User: The target is a DUF5610 domain-containing protein from an unclassified Chlamydiota bacterium, possibly just one domain of it. The site is mostly helical, and the binder is a nanobody.

Target: MTDGVRGSGPIHPDDKKMYEQEYKQGANLFQKALRQYQKSDNTFQQAEFKDVMHRALGVMNDSAQGLIRKDLEAKNQQIQKDFDTFQQFPEDPDTIKQLNKDLDDARHSLGG

Starting nanobody: EVQLVESGGGLVQAGGSLRLSCVASGITLSDNFLAWYRQPPGNERDWVATIDGTITLYADSVKGRFTVSRDNAKNTLYLQMNSLEPEDTATYYCWDFDDRIWGQGTLVTVSS

Co-folded model of the target and the binder:
């Protein structure tokens, strides 16, 4: 069976669907954690929400690799860069706006 | 060896409630990005809910009726299912994104 085994060929349908769902979960969880970060004035909670954002991006990276989608990997690299900027300047609303745009772009690219 | 064991499934009438459990061994759930999936008879597995930290996501079909949570002291992931419908009939699985393993599943049958 060659279904879902080849790096350059189609992946198994169950694996593809699952990676796509994981990518969406990662993007959605990232943005939800970002919204909770904005609402929180507790530094402990804020650190937890940043940890969630970090792990969510990790899930998106693993999912893009599993889908063999270089375009999604590039979207994730942009999210990582803008996440790094946000972490240095978390009170700058432009860093948050850019992250939300990046996550929306990533979901749009996944859906096609 | 990492192992996930789901339990709590059974036969329930529409409108009823069940609480599913997923007990992990070989890993600490508190550090993991975790999900519930379900597989209706004759259909593909489909995403139900995701949790990382205190941040949760739900599929539209279960939002408002299901609640995912965890008890770190018991190393257990929960899915509280309320207002059950026949369409919720499925084998439910917990999923660990880092280790990419399934449990054996627990069957939920919702009769009308």
């Amino acid at each position: 069976m060659t279904d879902g085994v080849r790096g350059s060929g189609p992946i198994h349908p169950d694996d593809k669907k699952m990676y796509e769902q994981e990518y969406k979960q990662g993007a959605n969880l990232f943005q939800k954690a970002l919204r909770q970060y904005q609402k929180s004035d507790n530094t402990f909670q804020q650190a937890e929400f940043k940890d969630v954002m970090h792990r969510a991006l990790g899930v998106m990276n693993d999912s893009a690799q599993g889908l063999i989608r270089k375009d999604l990997e590039a979207k994730n690299q942009q999210i990582q860069k803008d996440f790094d900027t946000f972490q240095q300047f978390p009170e700058d609303p432009d860093t948050i706006k850019q992250l939300n745009k990046d996550l929306d772009d990533a979901r749009h690219s996944l859906g096609g | 060896e990492v192992q996930l064991v789901e339990s709590g499934g059974g036969l329930v009438q529409a409108g009823g409630s069940l609480r599913l459990s997923c007990v992990a061994s070989g890993i600490t759930l508190s550090d993991n990005f975790l999900a519930w999936y379900r597989q209706p008879p004759g259909n593909e597995r489909d995403w139900v809910a995701t949790i990382d930290g205190t941040i949760t996501l739900y599929a539209d079909s279960v939002k408002g009726r299901f609640t995912v949570s965890r008890d770190n002291a018991k190393n257990t992931l929960y899915l509280q299912m309320n207002s059950l419908e026949p369409e919720d009939t499925a084998t439910y699985y917990c999923w660990d994104f880092d280790d990419r393993i399934w449990g054996q599943g627990t069957l939920v049958t919702v009769s009308s």

How should I read the results?

Expert: All structures and outcomes here come from a structural model, so they are plausible but untested predictions. Numbering runs sequentially along each chain, not by an antibody scheme. Each variant mutates the template, meaning the best nanobody so far.

User: In CDR2, D52 lies against target L29, V52 and R55, forming a salt bridge with R55. Could D52->W boost predicted binding?

Expert: No, it likely reduces binding greatly. The nanobody adopts a different pose, with W52 against target Q25 and L29. Tryptophan cannot pair with the arginine's charge and may be too bulky for the original arrangement.

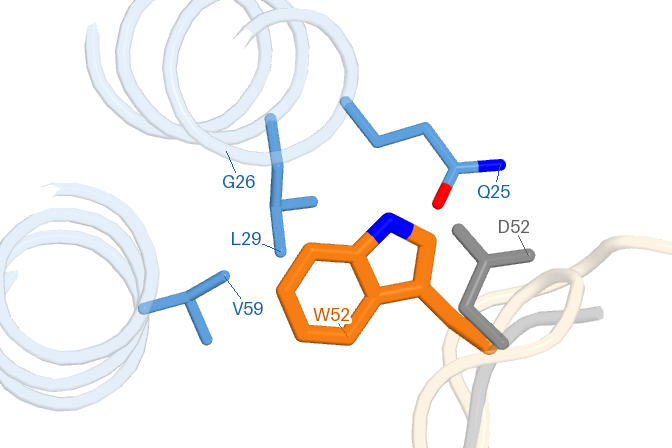
D52->W near target Q25, G26, L29 and V59, with the binders overlaid, the old side chain gray, the new one orange and target residues blue. The close-ups each come from a single predicted structure, whose polar contacts are dashed; only those that persist from model to model count as bonds in the text.

User: Is the smaller D52->T, at that same salt bridge, likely to be harmful?

Expert: Yes, likely very harmful. T52 only grazes its target neighbors and the pose shifts. Binder D98 picks up target R55, while binder R100 loses target E22. Both replacements remove the negative charge, which suggests it helps hold the pose.

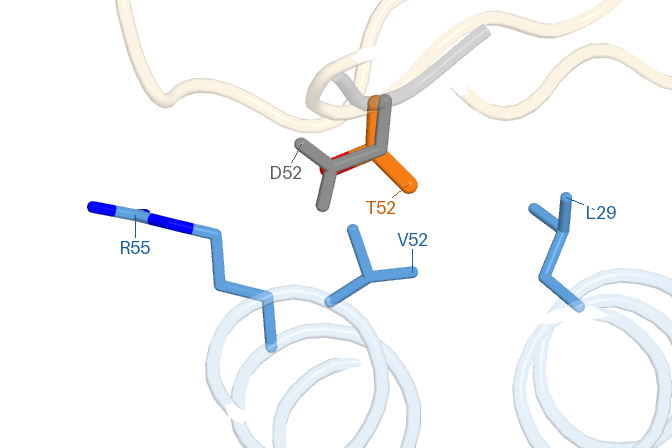
D52->T with target L29, V52 and R55.

User: L57, also in CDR2, rests on target Q25, N28 and L29. If we make L57->V, do we lose predicted affinity?

Expert: Yes, modelled affinity falls. V57 touches target L29 and K32 but leaves Q25 and N28. The shorter, branched side chain probably covers this stretch of helix less well.

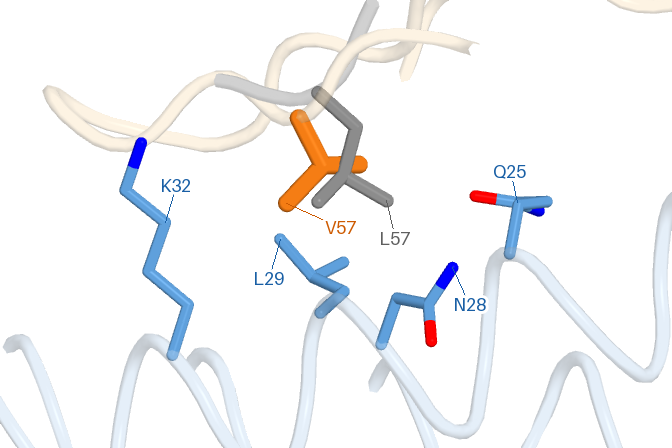
L57->V with target Q25, N28, L29 and K32.

User: Binder T54 just brushes target F49. Is the T54->P variant predicted to strengthen or weaken binding?

Expert: Predicted to strengthen it, so P54 enters the template. Proline settles against target E48 and F49. Its ring offers a nonpolar surface and may also steady the CDR2 turn.

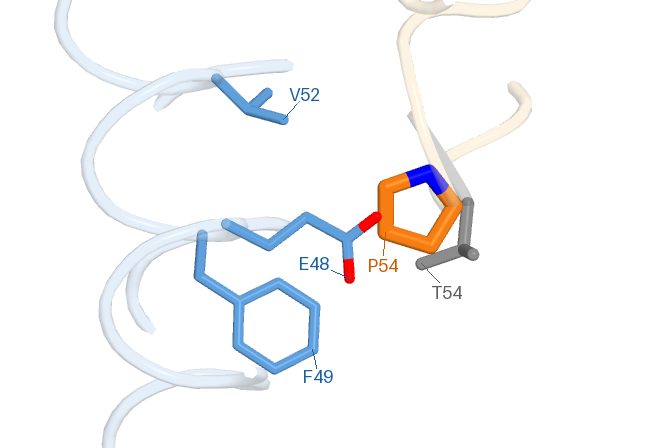
T54->P with target E48, F49 and V52.

User: Back at L57, on target Q25, N28 and L29, could L57->F boost predicted binding?

Expert: No, it likely reduces binding sharply. F57 keeps those neighbors and adds target K32, but the backbone hydrogen bond between binder T56 and K32 disappears. The rigid ring may displace the loop, though the contacts hardly explain so large a drop.

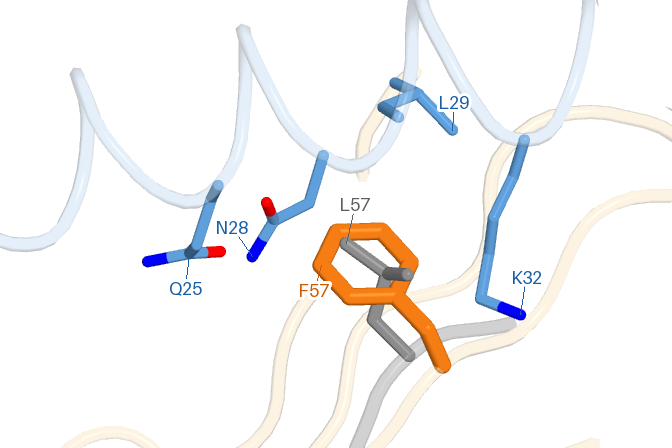
L57->F with target Q25, N28, L29 and K32.

User: Is L57->Y, replacing the same leucine, likely to be harmful?

Expert: Yes, likely harmful. Y57 hydrogen-bonds to target N28 and touches L29, but gives up Q25. The polar bond may partly offset an awkward ring, since the predicted penalty is smaller than with phenylalanine.

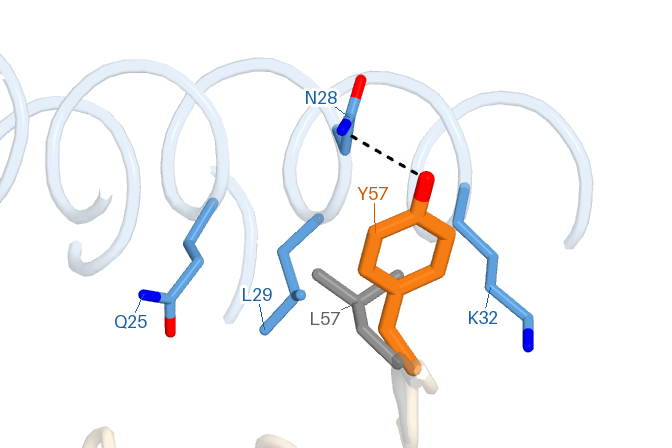
L57->Y with target Q25, N28, L29 and K32.

User: Binder I55 nestles among target L29, K32, A33, Q36, F49 and V52. If we make I55->L, do we lose predicted affinity?

Expert: No, modelled affinity is kept, and the template retains I55. Leucine reaches the same residues except Q36. This largely hydrophobic patch seems to accept either shape.

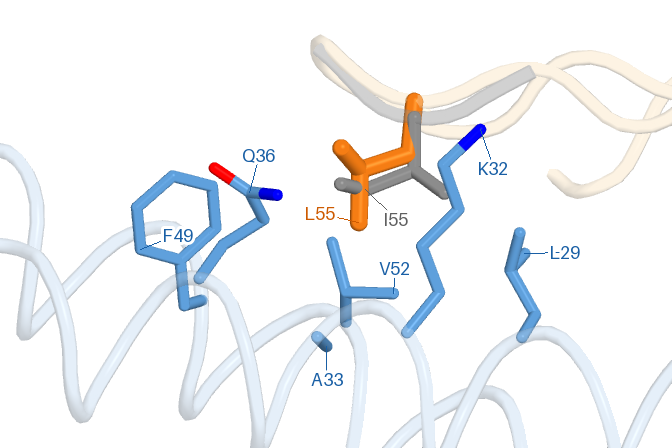
I55->L with target L29, K32, A33, Q36, F49 and V52.

User: In CDR3, F97 lies on target E22 and V59. Is the F97->H variant predicted to strengthen or weaken binding?

Expert: Predicted to strengthen it, and H97 joins P54 in the template. Histidine stays against target V59 and hydrogen-bonds to E22 and D62, while binder R100 moves its salt bridge from E22 to D62. A ring with polar nitrogens probably suits these acidic surroundings better than a purely nonpolar one.

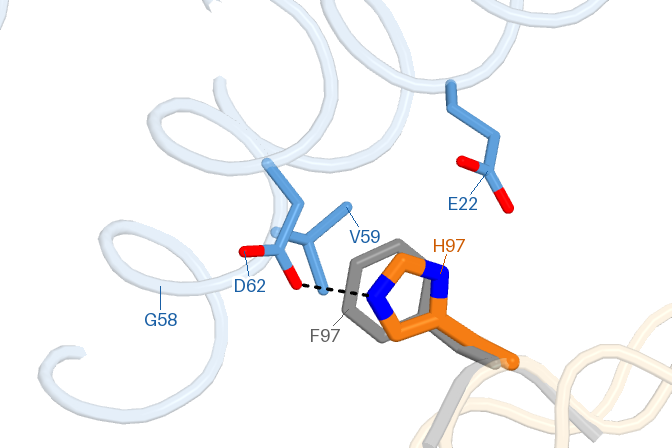
F97->H with target E22, G58, V59 and D62.

User: Binder G53 has only glancing contact with target R55. Could G53->Y boost predicted binding?

Expert: No, binding likely stays level, so G53 remains. Despite its size, tyrosine merely skims target E48, V52 and R55. There seems to be room here but little to grip.

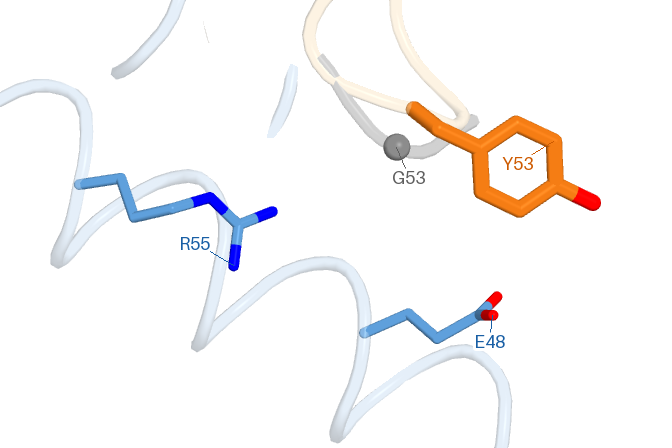
G53->Y with target E48 and R55.

User: In CDR1, F33 covers target E22, Q25, L29 and V59, while CDR3's R100 pairs with target D62. Is F33->Y together with R100->D likely to be harmful?

Expert: Yes, likely very harmful. The model cannot place this variant reliably, so there are no new contacts to interpret. D100 could repel target D62, and the added hydroxyl could crowd position 33, but the two effects cannot be separated.

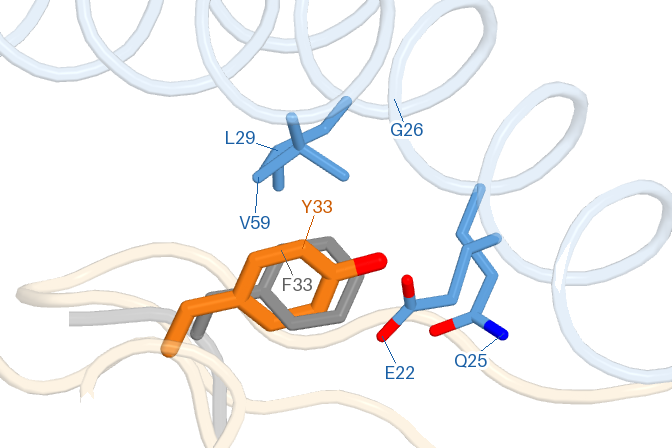
F33->Y, with the variant overlaid on the template's pose, near target E22, Q25, G26, L29 and V59.

User: Binder T50 hydrogen-bonds to target Q25. If we make T50->S, do we lose predicted affinity?

Expert: No, it is expected to hold, and T50 stays. Serine makes the same bond, which suggests that threonine's methyl group is dispensable.

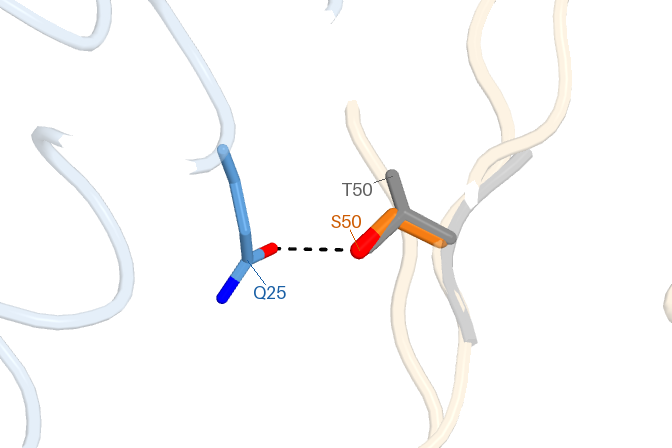
T50->S with target Q25.

User: With H97 present, binder L57 touches target Q25, N28, L29 and K32. Is L57->Y predicted to strengthen or weaken binding in this template?

Expert: Predicted to weaken it again. Y57 hydrogen-bonds to target N28 and lies against it, but loses Q25, L29 and K32. That bond apparently does not repay the lost packing.

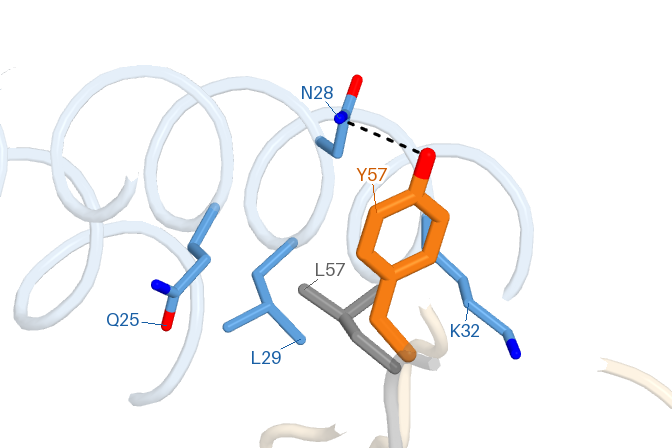
L57->Y with target Q25, N28, L29 and K32.

User: Binder D52 touches target L29 and pairs with R55, and L57 still spans target Q25, N28, L29 and K32. Could D52->N with L57->M boost predicted binding?

Expert: No, it likely reduces binding. N52 keeps target L29 but has no salt bridge, and M57 keeps the leucine's contacts except K32. Losing the charge fits the earlier results at position 52, although methionine may share the blame.

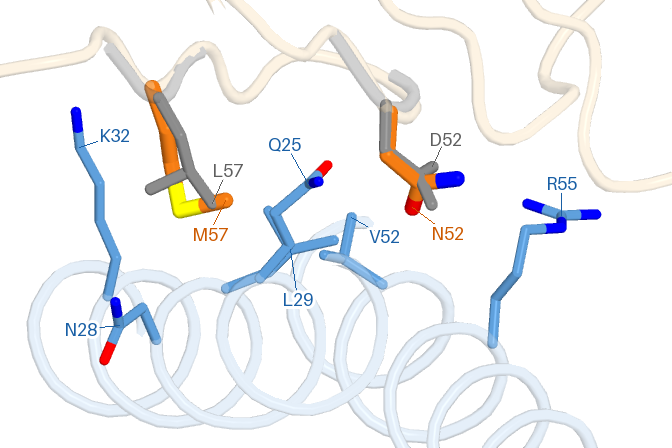
D52->N and L57->M with target Q25, N28, L29, K32, V52 and R55.

User: Binder F33 sits on target E22, Q25, L29 and V59, and CDR3's W95 hydrogen-bonds to target E22. Is F33->Q with W95->R likely to be harmful?

Expert: No, likely neutral, and neither is carried forward. Q33 hydrogen-bonds to target Q25 while touching L29 and V59, and R95 forms a salt bridge with E22. Binder Y37 and W47 lose their hydrogen bonds to Q25, so gains and losses may cancel. Neither mutation can be judged alone.

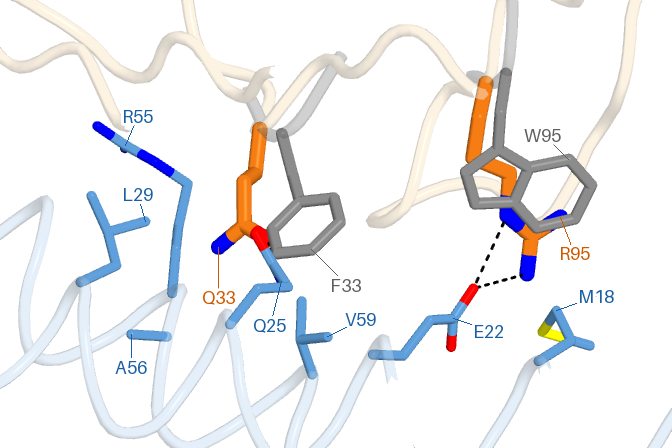
F33->Q and W95->R with target M18, E22, Q25, L29, R55, A56 and V59.

User: Binder R100 has its salt bridge to target D62. If we make R100->K, do we lose predicted affinity?

Expert: No, computed affinity is about the same, and R100 remains. Lysine preserves the bridge, so either positive side chain appears to serve.

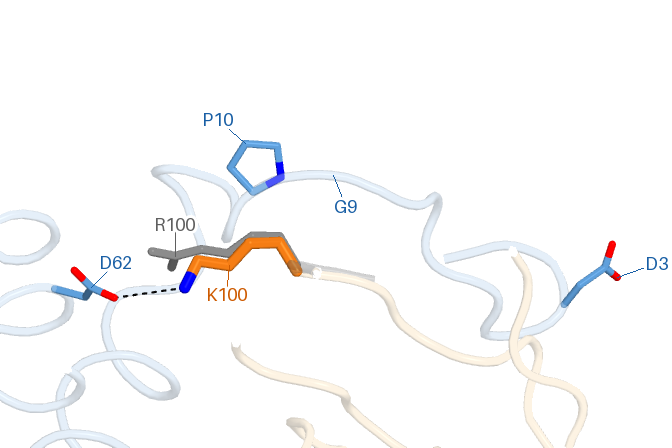
R100->K with target D3, G9, P10 and D62.

User: Binder P54 rests on target F49, and L57 on target Q25, N28, L29 and K32. Is P54->T with L57->D predicted to strengthen or weaken binding?

Expert: Predicted to strengthen it, and both enter the template. The restored T54 scarcely reaches target F49, while D57 lies against N28, hydrogen-bonds to it and forms a salt bridge with K32. Aspartate offers a charge pairing that no other residue tried at 57 can make. That is a plausible source of the gain, but the mutations come together, so the credit is uncertain.

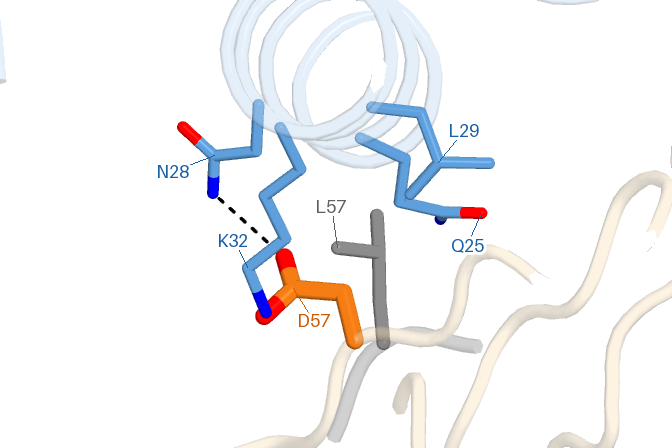
L57->D with target Q25, N28, L29 and K32.

User: Binder F33 now contacts target Q25, G26, L29 and V59. Could F33->L boost predicted binding?

Expert: No, it likely reduces binding. L33 keeps target L29 and V59 but loses Q25 and G26, and binder W47 loses its hydrogen bond to Q25. Reaching Q25 may matter here, since glutamine still does so in the neutral double variant.

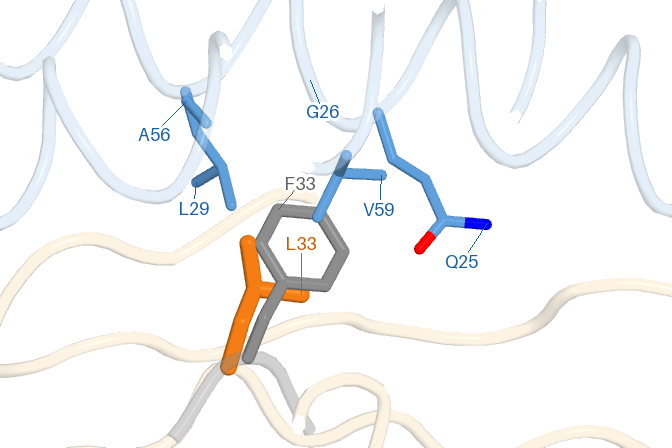
F33->L with target Q25, G26, L29, A56 and V59.

User: Binder I51 makes only faint contact with target L29. Is I51->L likely to be harmful?

Expert: No, likely neutral, so I51 stays. Leucine is just as distant from target L29, and the position probably contributes little directly.

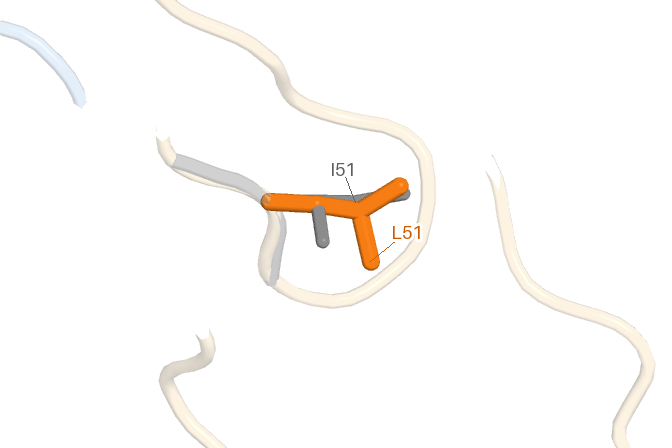
I51->L, with no target residue near enough to be drawn.

User: Which design comes out best overall?

Expert: The template carrying L57->D and F97->H, with position 54 back to its original threonine. It is predicted to bind far better than the starting nanobody, and its modelled interface is confident.

Final nanobody: EVQLVESGGGLVQAGGSLRLSCVASGITLSDNFLAWYRQPPGNERDWVATIDGTITDYADSVKGRFTVSRDNAKNTLYLQMNSLEPEDTATYYCWDHDDRIWGQGTLVTVSS

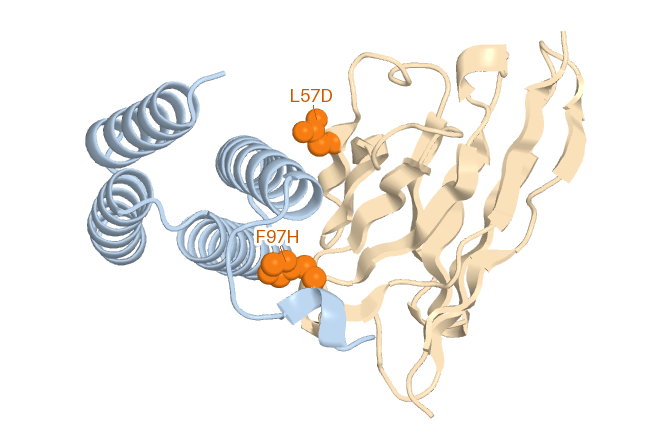
The whole final complex, with the target pale blue, the binder pale orange and the side chains that differ from the start as orange spheres.

User: What does this target want from a binder?

Expert: The predictions favor hydrophobic packing flanked by matching charges. Binder F33 covers target Q25, G26, L29 and V59, and isoleucine or leucine at 55 fills the patch around target L29, A33, F49 and V52. Around these, the model prefers aspartate at 52 for target R55, aspartate at 57 for N28 and K32 (seen only alongside T54), and histidine at 97 between E22 and D62. Arginine or lysine at 100 pairs with target D62, and threonine or serine at 50 bonds to Q25.

The framework contributes too, although no variant probes it. Binder Y37 and W47 hydrogen-bond to target Q25, E44 and D46 pair with K17, and W102 joins CDR3's W95 against M1 and M18.

The predictions argue against removing the charge at 52, placing valine or an aromatic ring at 57, shrinking F33 to leucine, or combining Y33 with D100. The changes tried at 51 and 53, where side chains hardly reach the target, bring no expected gain.